Trials on a Nanobody Against a Cyclic Nucleotide-Binding Domain Protein

The target is a cyclic nucleotide-binding domain-containing protein from Bacteria.

Target sequence: MTPSEKIFSLKGILPFNRLRDSELILIAEITKYRSYAPGEKITSAGRILPKLYITIDGELTAEGPENGEKFPVPQVFGVESLLMDHPIIHSLSASEPGGANCLLINKGHFFTIMYECPELVIGFAETINYSPRIFFQILE

Starting nanobody, numbered like the target straight along the chain: EVQLVESGGGLVQAGGSLGLSCSASGLPVSLLDDGWYRQAPGKQREFVARIRPLGSTYYADTVKGRFTISRDNAKNTVYLQMNSLKPEDTAVYYCSSVNLLLKAYWGQGTLVTVSS

Co-folded model of the target and the binder:
């Protein structure tokens, strides 16, 4: 996947759509593209998620630990797990029948972009209903 | 406190139309993945429609072309317009919103009955 294709995809995804082109170029350089086949398992419940997942096409599905209830995963997933080292309580897989195409950011790069791209911090804080002020305190 | 409240359910004849609303409080629907699910008697809850924060929409194959999900960010409300209704669309319809932490919020449900 070319850097231009990554940037185009990111412009359609909250909060990346709020970023300057220079910030999107940085993110395109550090992201790794991964395609998941329909039903492909991504992680088991109880694991610490080592990456941020940005779904650019298709869908990921979360399955809870009780009764197997399934629901779609938001396009951007993994922020709190990476910040807090919290295990996820859901298992994750690529949805059927379409699978999923993702941009992945490892933990080290995640902290780099949070430091370099303050609009991401503000955007993530808004989507998880944290005050941006409190969220910045967690990062420092 | 987060609340999702569905309204607009009722009895409708096959071939008819019905509009559902989901009013949200305690969270901005514009920042979340919002959706509609339904559960018929004796069946598992199934996906109906979803709208993402920037407006992309997705539909179950069984409703594609007949149902339209939309959102009014100023009113903090999600809608499901259901056209060309069939008896197999009879179900309790639930709205949901999912945040980046995989926290899912559900409404209480609204009953839609489609008579033949």
């Amino acid at each position: 996947m070319t850097p231009s294709e990554k940037i185009f995809s990111l412009k359609g995804i909250l909060p990346f759509n709020r970023l300057r082109d220079s910030e999107l170029i940085l993110i395109a350089e550090i992201t790794k593209y991964r395609s998941y086949a329909p039903g492909e398992k991504i992680t088991s419940a109880g694991r610490i998620l080592p990456k941020l997942y940005i779904t650019i096409d298709g869908e990921l599905t979360a399955e809870g630990p009780e009764n197997g209830e399934k629901f779609p995963v938001p396009q951007v997933f993994g922020v709190e797990s990476l910040l807090m080292d919290h295990p996820i309580i859901h298992s994750l897989s690529a949805s059927e029948p379409g699978g999923a195409n993702c941009l992945l950011i490892n933990k080290g790069h995640f902290f780099t972009i949070m430091y370099e791209c303050p609009e991401l911090v503000i955007g993530f804080a808004e989507t998880i209903n944290y005050s941006p002020r409190i969220f910045f305190q967690i990062l420092e | 406190e987060v609340q999702l409240v569905e309204s607009g359910g009722g009895l409708v004849q096959a071939g008819g139309s019905l509009g559902l609303s989901c009013s949200a409080s305690g969270l901005p629907v514009s920042l979340l993945d919002d959706g509609w699910y339904r559960q018929a008697p004796g069946k598992q809850r199934e996906f109906v429609a979803r709208i993402r924060p920037l407006g992309s929409t997705y539909y179950a194959d069984t409703v594609k072309g007949r149902f339209t999900i939309s959102r009014d960010n100023a009113k903090n409300t999600v809608y499901l317009q259901m056209n060309s209704l069939k008896p197999e669309d009879t179900a309790v319809y639930y709205c949901s919103s999912v945040n980046l932490l995989l926290k899912a919020y559900w409404g209480q449900g609204t009953l839609v009955t489609v008579s033949s």

Every structure and every binding effect described here is inferred by computation; none has been observed in the laboratory.

Trial 1. The mutation is V98Y, in CDR3, one of the three variable loops a nanobody typically uses for recognition. The starting design is the parent sequence, and the model finds no reliable placement for it on the target, so what V98 touches is unknown. Binding with V98Y is predicted to worsen, and the parent sequence stays as it is. The variant has no reliable placement either. Tyrosine is much larger than valine and carries a polar hydroxyl, but without trustworthy contacts the cause stays open.

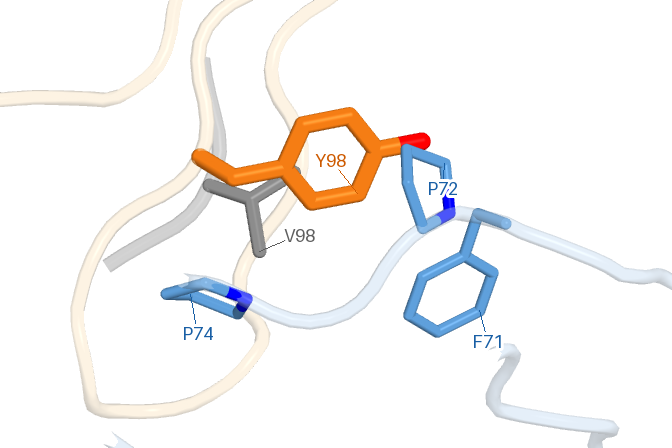
V98Y in close-up, with the old side chain in gray, the new one in orange and the target's F71, P72 and P74 in blue. In every panel, a dashed line is a polar contact in that particular model; the discussion ignores those that don't recur across predictions.

Trial 2. The mutation is L31H, in CDR1. The parent sequence is still the starting design, so the contacts of L31 are equally uncertain. The L31H variant is predicted to bind the target worse, and it is not carried forward. Again the model settles on no dependable pose. Histidine is more polar than leucine, which may cost some greasy contact, though no modelled contact is available to confirm it.

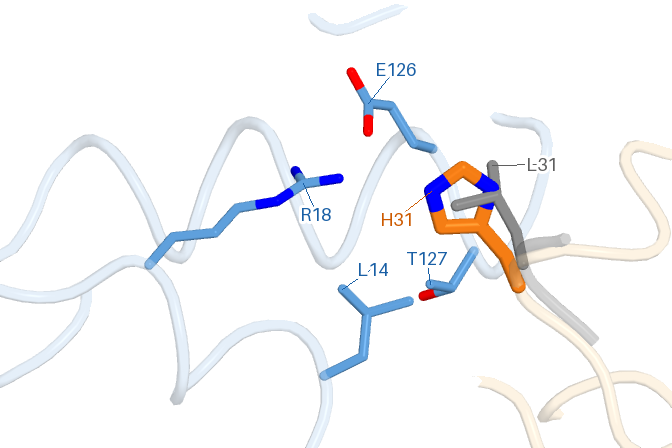
L31H in close-up, with the target's L14, R18, E126 and T127.

Trial 3. The mutation is L100F, in the middle of CDR3. What L100 touches in the starting design cannot be said with confidence. For the L100F variant, predicted affinity for the target relative to the parent sequence stays about level, and L100 is kept. The pose remains unresolved. Both side chains are nonpolar, so one plausible reading is that the exchange preserves the character of the position while changing its shape.

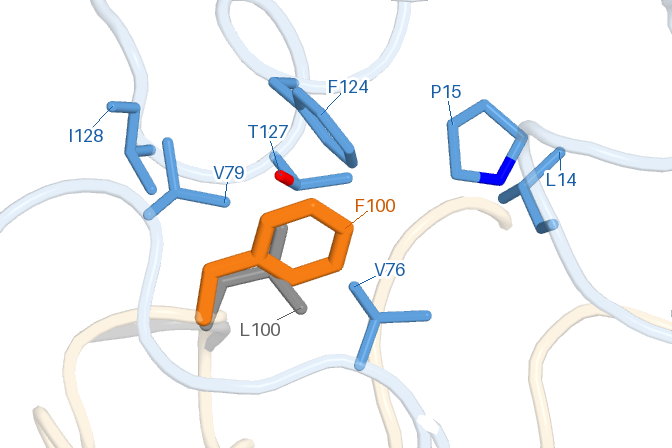
L100F in close-up, with the target's L14, P15, V76, V79, F124, T127 and I128.

Trial 4. The mutation is Y58G, at the end of CDR2. As before, the parent sequence offers no reliable contacts for Y58. Y58G, compared with the parent sequence, is predicted to enhance affinity for the target by a large margin, and it becomes part of the new parent sequence. The new G58 has no lasting contact with the target, so the gain cannot come from anything glycine grips. Losing the bulky tyrosine may let the rest of the binder settle, but that is an inference. From here on, the model does give contacts for the parent sequence.

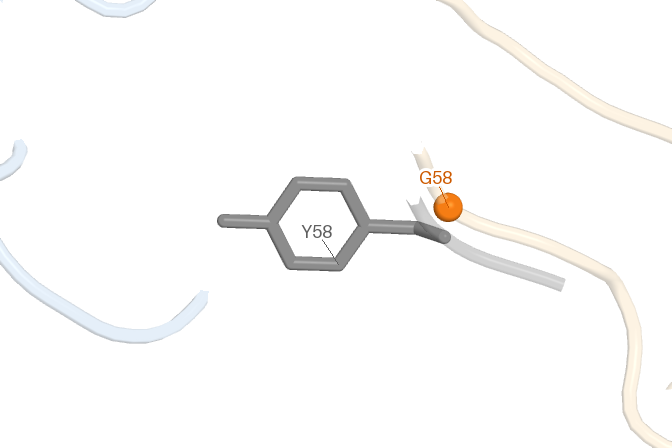
Y58G in close-up; no target residue lies close enough to be drawn.

Trial 5. The mutation is R52M, in CDR2. In the parent sequence, the side chain of R52 hydrogen-bonds to the backbone of the target's own G58 and lies against the target's Q75. Computed for R52M: weaker binding to the target, so R52 is retained. M52 still rests on Q75, but the hydrogen bond is gone. Methionine is uncharged and a poor hydrogen-bonding partner, and this probably accounts for the loss.

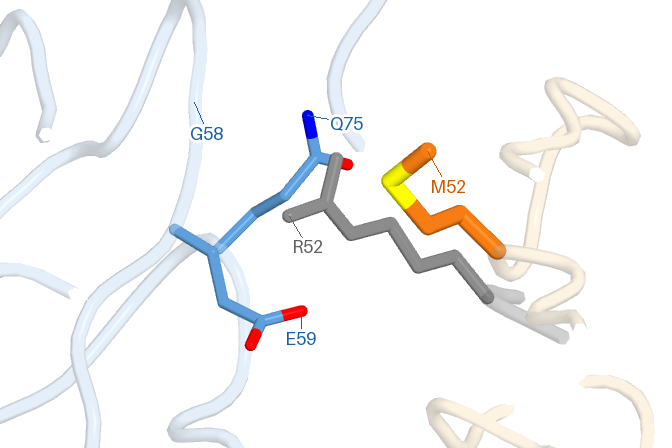
R52M in close-up, with the target's G58, E59 and Q75.

Trial 6. The mutation is L54Q, near the tip of CDR2. In the parent sequence, L54 nestles against the target's G12, I13, L14 and N17. Binding with L54Q is predicted to worsen greatly, and the parent sequence is unchanged. The model no longer finds a trustworthy pose, so there are no new contacts to compare. Glutamine is close to leucine in size but polar, which suggests that this patch, with I13 and L14 in it, favors a nonpolar side chain.

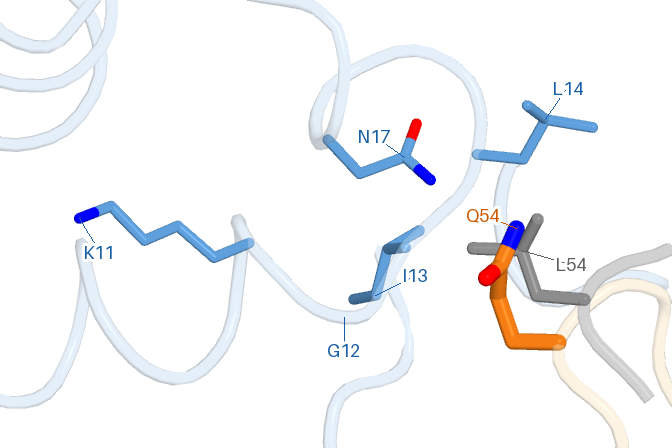
L54Q in close-up, with the target's K11, G12, I13, L14 and N17.

Trial 7. The mutation is L101G, in CDR3. L101 sits against the target's E80 and I128 in the parent sequence. The L101G variant is predicted to bind the target worse, and L101 stays. G101 keeps only a faint touch on F77 and E80, while the neighboring L102 picks up a contact with the target's A62. Glycine has no side chain to fill the space, and the new contact of L102 apparently does not make up for that.

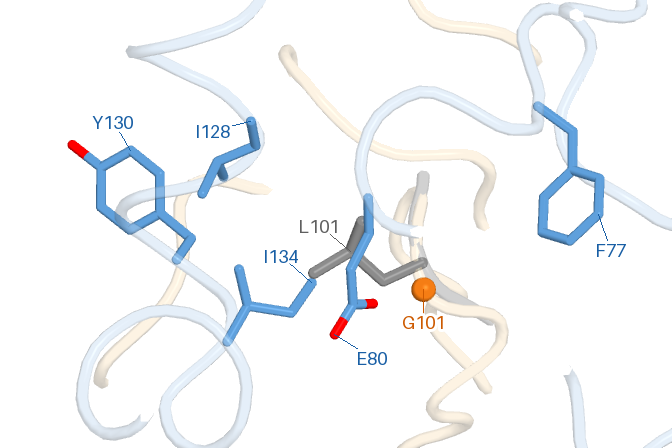
L101G in close-up, with the target's F77, E80, I128, Y130 and I134.

Trial 8. The mutation is L27I, at the start of CDR1. L27 makes no lasting contact with the target in the parent sequence. For the L27I variant, predicted affinity for the target relative to the parent sequence stays about level, and the mutation is not carried forward. I27 makes no lasting contact either. Leucine and isoleucine are equally greasy and the same size, so a small effect away from the interface is unsurprising.

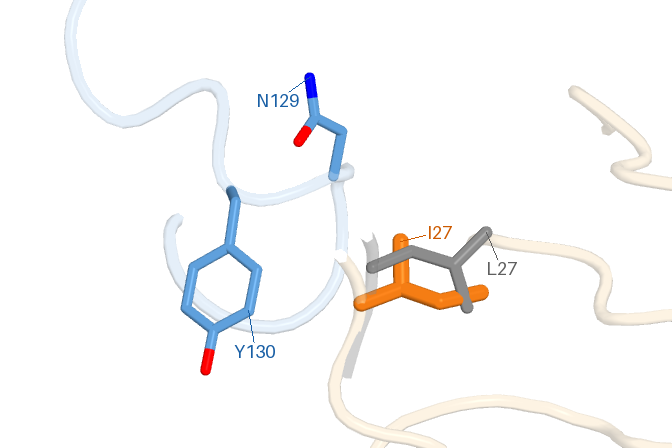
L27I in close-up, with the target's N129 and Y130.

Trial 9. The mutation is L100R, at the CDR3 position seen in trial 3. With a pose now available, L100 can be seen resting on the target's V76, F124 and T127. L100R, compared with the parent sequence, is predicted to reduce affinity for the target severely, and L100 remains. The dependable pose is lost. Arginine brings a positive charge to a mostly nonpolar surface, a likely reason for the drop; phenylalanine, which is nonpolar, caused no such fall at this position.

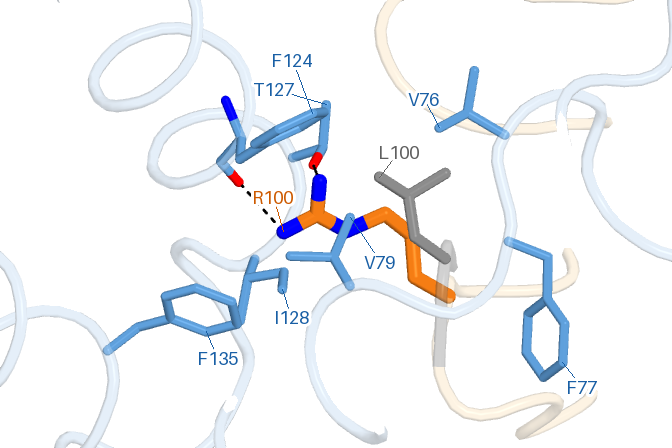
L100R in close-up, with the target's V76, F77, V79, F124, T127, I128 and F135.

Trial 10. The mutation is L54W, back in CDR2. L54 has the same neighbors as in trial 6: the target's G12, I13, L14 and N17. Computed for L54W: much weaker binding to the target, and the parent sequence stands. The model again gives no reliable pose. Tryptophan is largely nonpolar but far bigger than leucine, so size may matter here as well as greasiness.

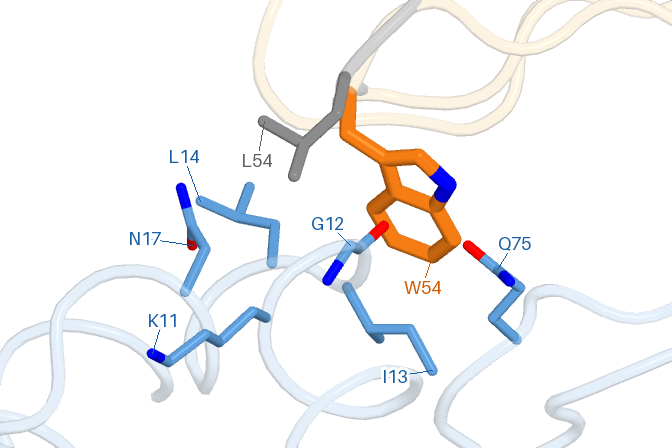
L54W in close-up, laid onto the earlier design's pose, with the target's K11, G12, I13, L14, N17 and Q75.

Trial 11. The mutation is L101F, at the CDR3 position of trial 7. L101 lies against the target's E80 and I128. Binding with L101F is predicted to improve, and the parent sequence becomes Y58G/L101F. F101 keeps both contacts and adds V79, while L102 gains one with the target's P74. The larger aromatic ring probably covers more of the surface, in keeping with the loss seen when glycine left this position bare.

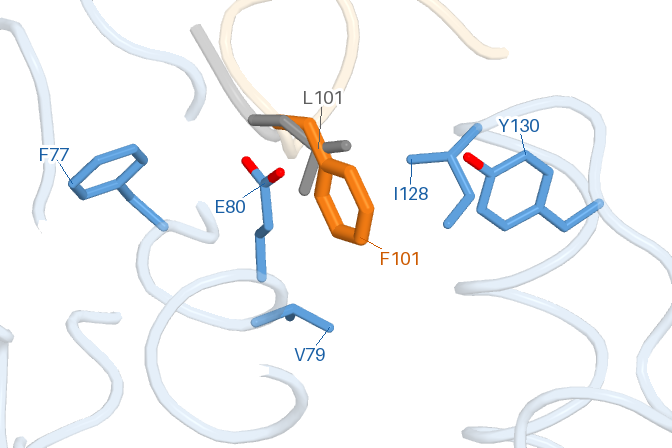
L101F in close-up, with the target's F77, V79, E80, I128 and Y130.

Trial 12. The mutation is R50F, at the start of CDR2. R50 forms a salt bridge with the target's E59 and also rests on P72. The R50F variant is predicted to bind the target worse, and R50 is kept. F50 still leans on E59, but without a charge to pair with it. Elsewhere, the binder's Y37 gains a contact with P72, and N99 loses its contact with I128. The lost charge pairing is the likeliest cause.

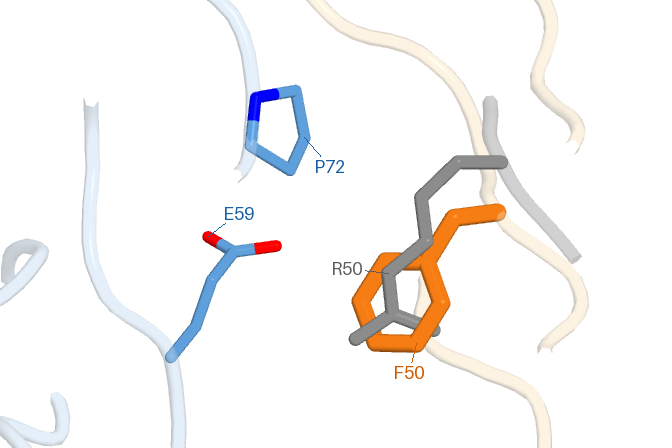
R50F in close-up, with the target's E59 and P72.

Trial 13. The mutation is L54Y, the third replacement at this CDR2 position. In the current parent sequence, L54 touches the target's G12, I13 and N17. For the L54Y variant, predicted affinity for the target relative to the parent sequence falls steeply, and L54 stays. No trustworthy pose remains. Tyrosine is both larger than leucine and more polar, so it departs from leucine in the two respects that glutamine and tryptophan raised separately.

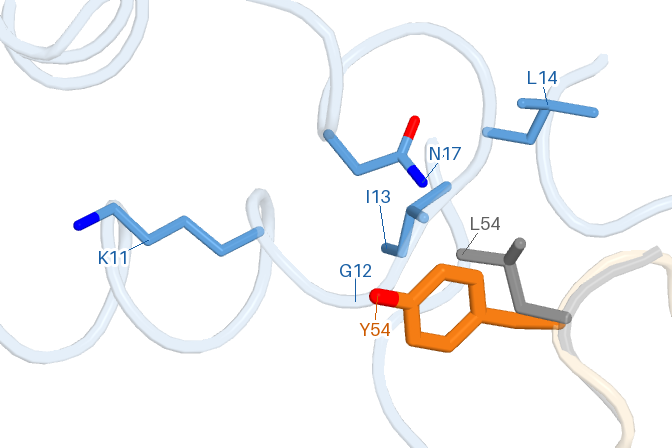
L54Y in close-up, with the target's K11, G12, I13, L14 and N17.

Trial 14. The mutation is R50V, at the position of trial 12. R50 still pairs with the target's E59 and rests on P72. R50V, compared with the parent sequence, is predicted to reduce affinity for the target, and it is not carried forward. V50 keeps the contact with P72 but cannot form the salt bridge. Nearby, the side chain of R52 trades its hydrogen bond to the backbone of the target's G58 for one to the backbone of V73. As with phenylalanine, the missing positive charge is the probable reason.

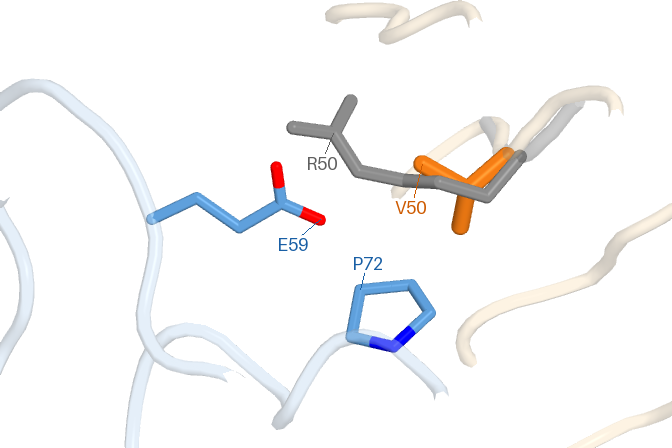
R50V in close-up, with the target's E59 and P72.

Trial 15. The mutation is V98M, at the CDR3 position of trial 1. V98 can now be seen against the target's F71 and P74. Computed for V98M: much tighter binding to the target, and the parent sequence becomes Y58G/L101F/V98M. M98 touches the same two residues, and the side chain of Q44, in the framework, gains a hydrogen bond to the backbone of the target's N67. Methionine's longer nonpolar side chain may cover F71 and P74 more fully, but the listed contacts do not fully explain so large a gain.

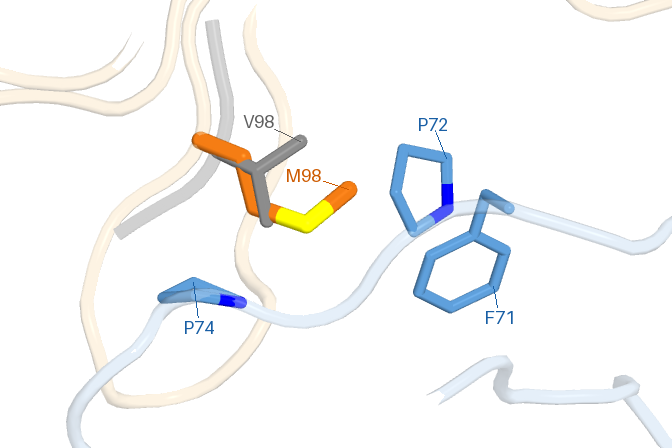
V98M in close-up, with the target's F71, P72 and P74.

Trial 16. The mutation is D33V, in CDR1. D33 lies against the target's P74 in the parent sequence. Binding with D33V is predicted to worsen greatly, and D33 is retained. The model finds no reliable pose for the variant. The single contact with P74 does not explain this, since a nonpolar valine might be expected to suit a proline. The aspartate evidently matters to the prediction, but how is unclear.

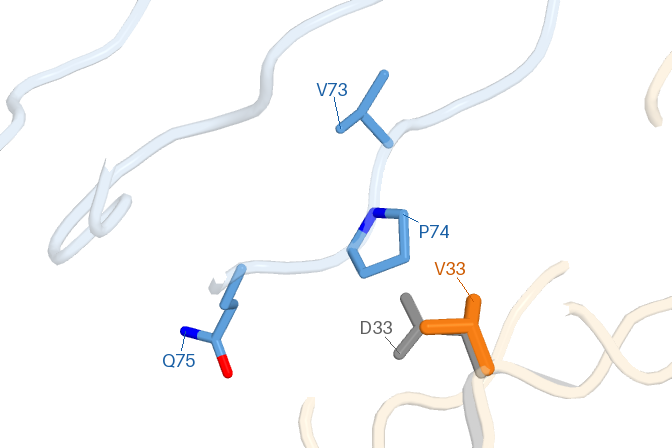
D33V in close-up, laid onto the earlier design's pose, with the target's V73, P74 and Q75.

The best design overall is Y58G/L101F/V98M, predicted to bind far better than the starting nanobody, and with a confident modelled pose.

Final nanobody sequence: EVQLVESGGGLVQAGGSLGLSCSASGLPVSLLDDGWYRQAPGKQREFVARIRPLGSTGYADTVKGRFTISRDNAKNTVYLQMNSLKPEDTAVYYCSSMNLFLKAYWGQGTLVTVSS

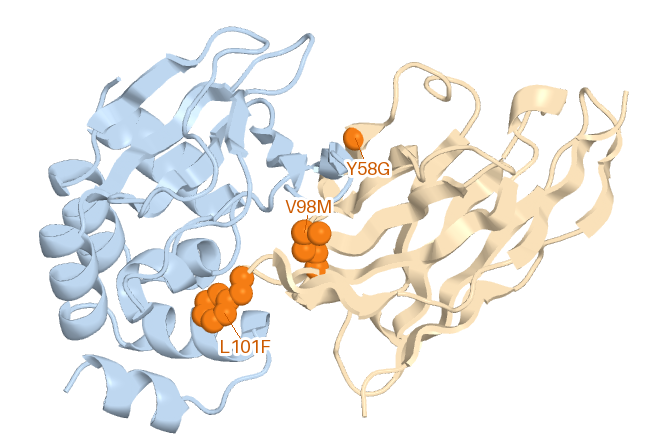
The whole final complex, with the target in pale blue, the binder in pale orange and the side chains that differ from the start as orange spheres.

What this target wants from a binder

The predictions favor a largely nonpolar CDR3 flanked by well-placed charges. At position 101, a large aromatic side chain is preferred: phenylalanine reaches V79, E80, I128 and Y130 in the final model, and glycine is to be avoided. Position 100 wants a nonpolar residue against V76, F124 and T127, and arginine is heavily disfavored. Position 98, facing F71 and P74, does best with methionine; tyrosine fared worse, though it was tried only before a reliable pose existed.

In CDR2, position 54 is the least forgiving. Leucine suits the pocket formed by G12, I13 and N17, while glutamine, tryptophan and tyrosine are all strongly disfavored. Position 50 needs a positive charge to pair with E59, and position 52 benefits from arginine's hydrogen bond to the backbone of G58. At position 58, glycine is much preferred to tyrosine, although it touches nothing on the target.

In CDR1, the predictions favor keeping D33, for reasons the contacts leave unexplained, and L31, which meets L14 and E126 in the final model. R45, which forms a salt bridge with E69, F47 on P72, and L102 among F71, P74, F77 and H90 also appear to support the interface, but no mutation was tried at any of them, so their importance remains an assumption.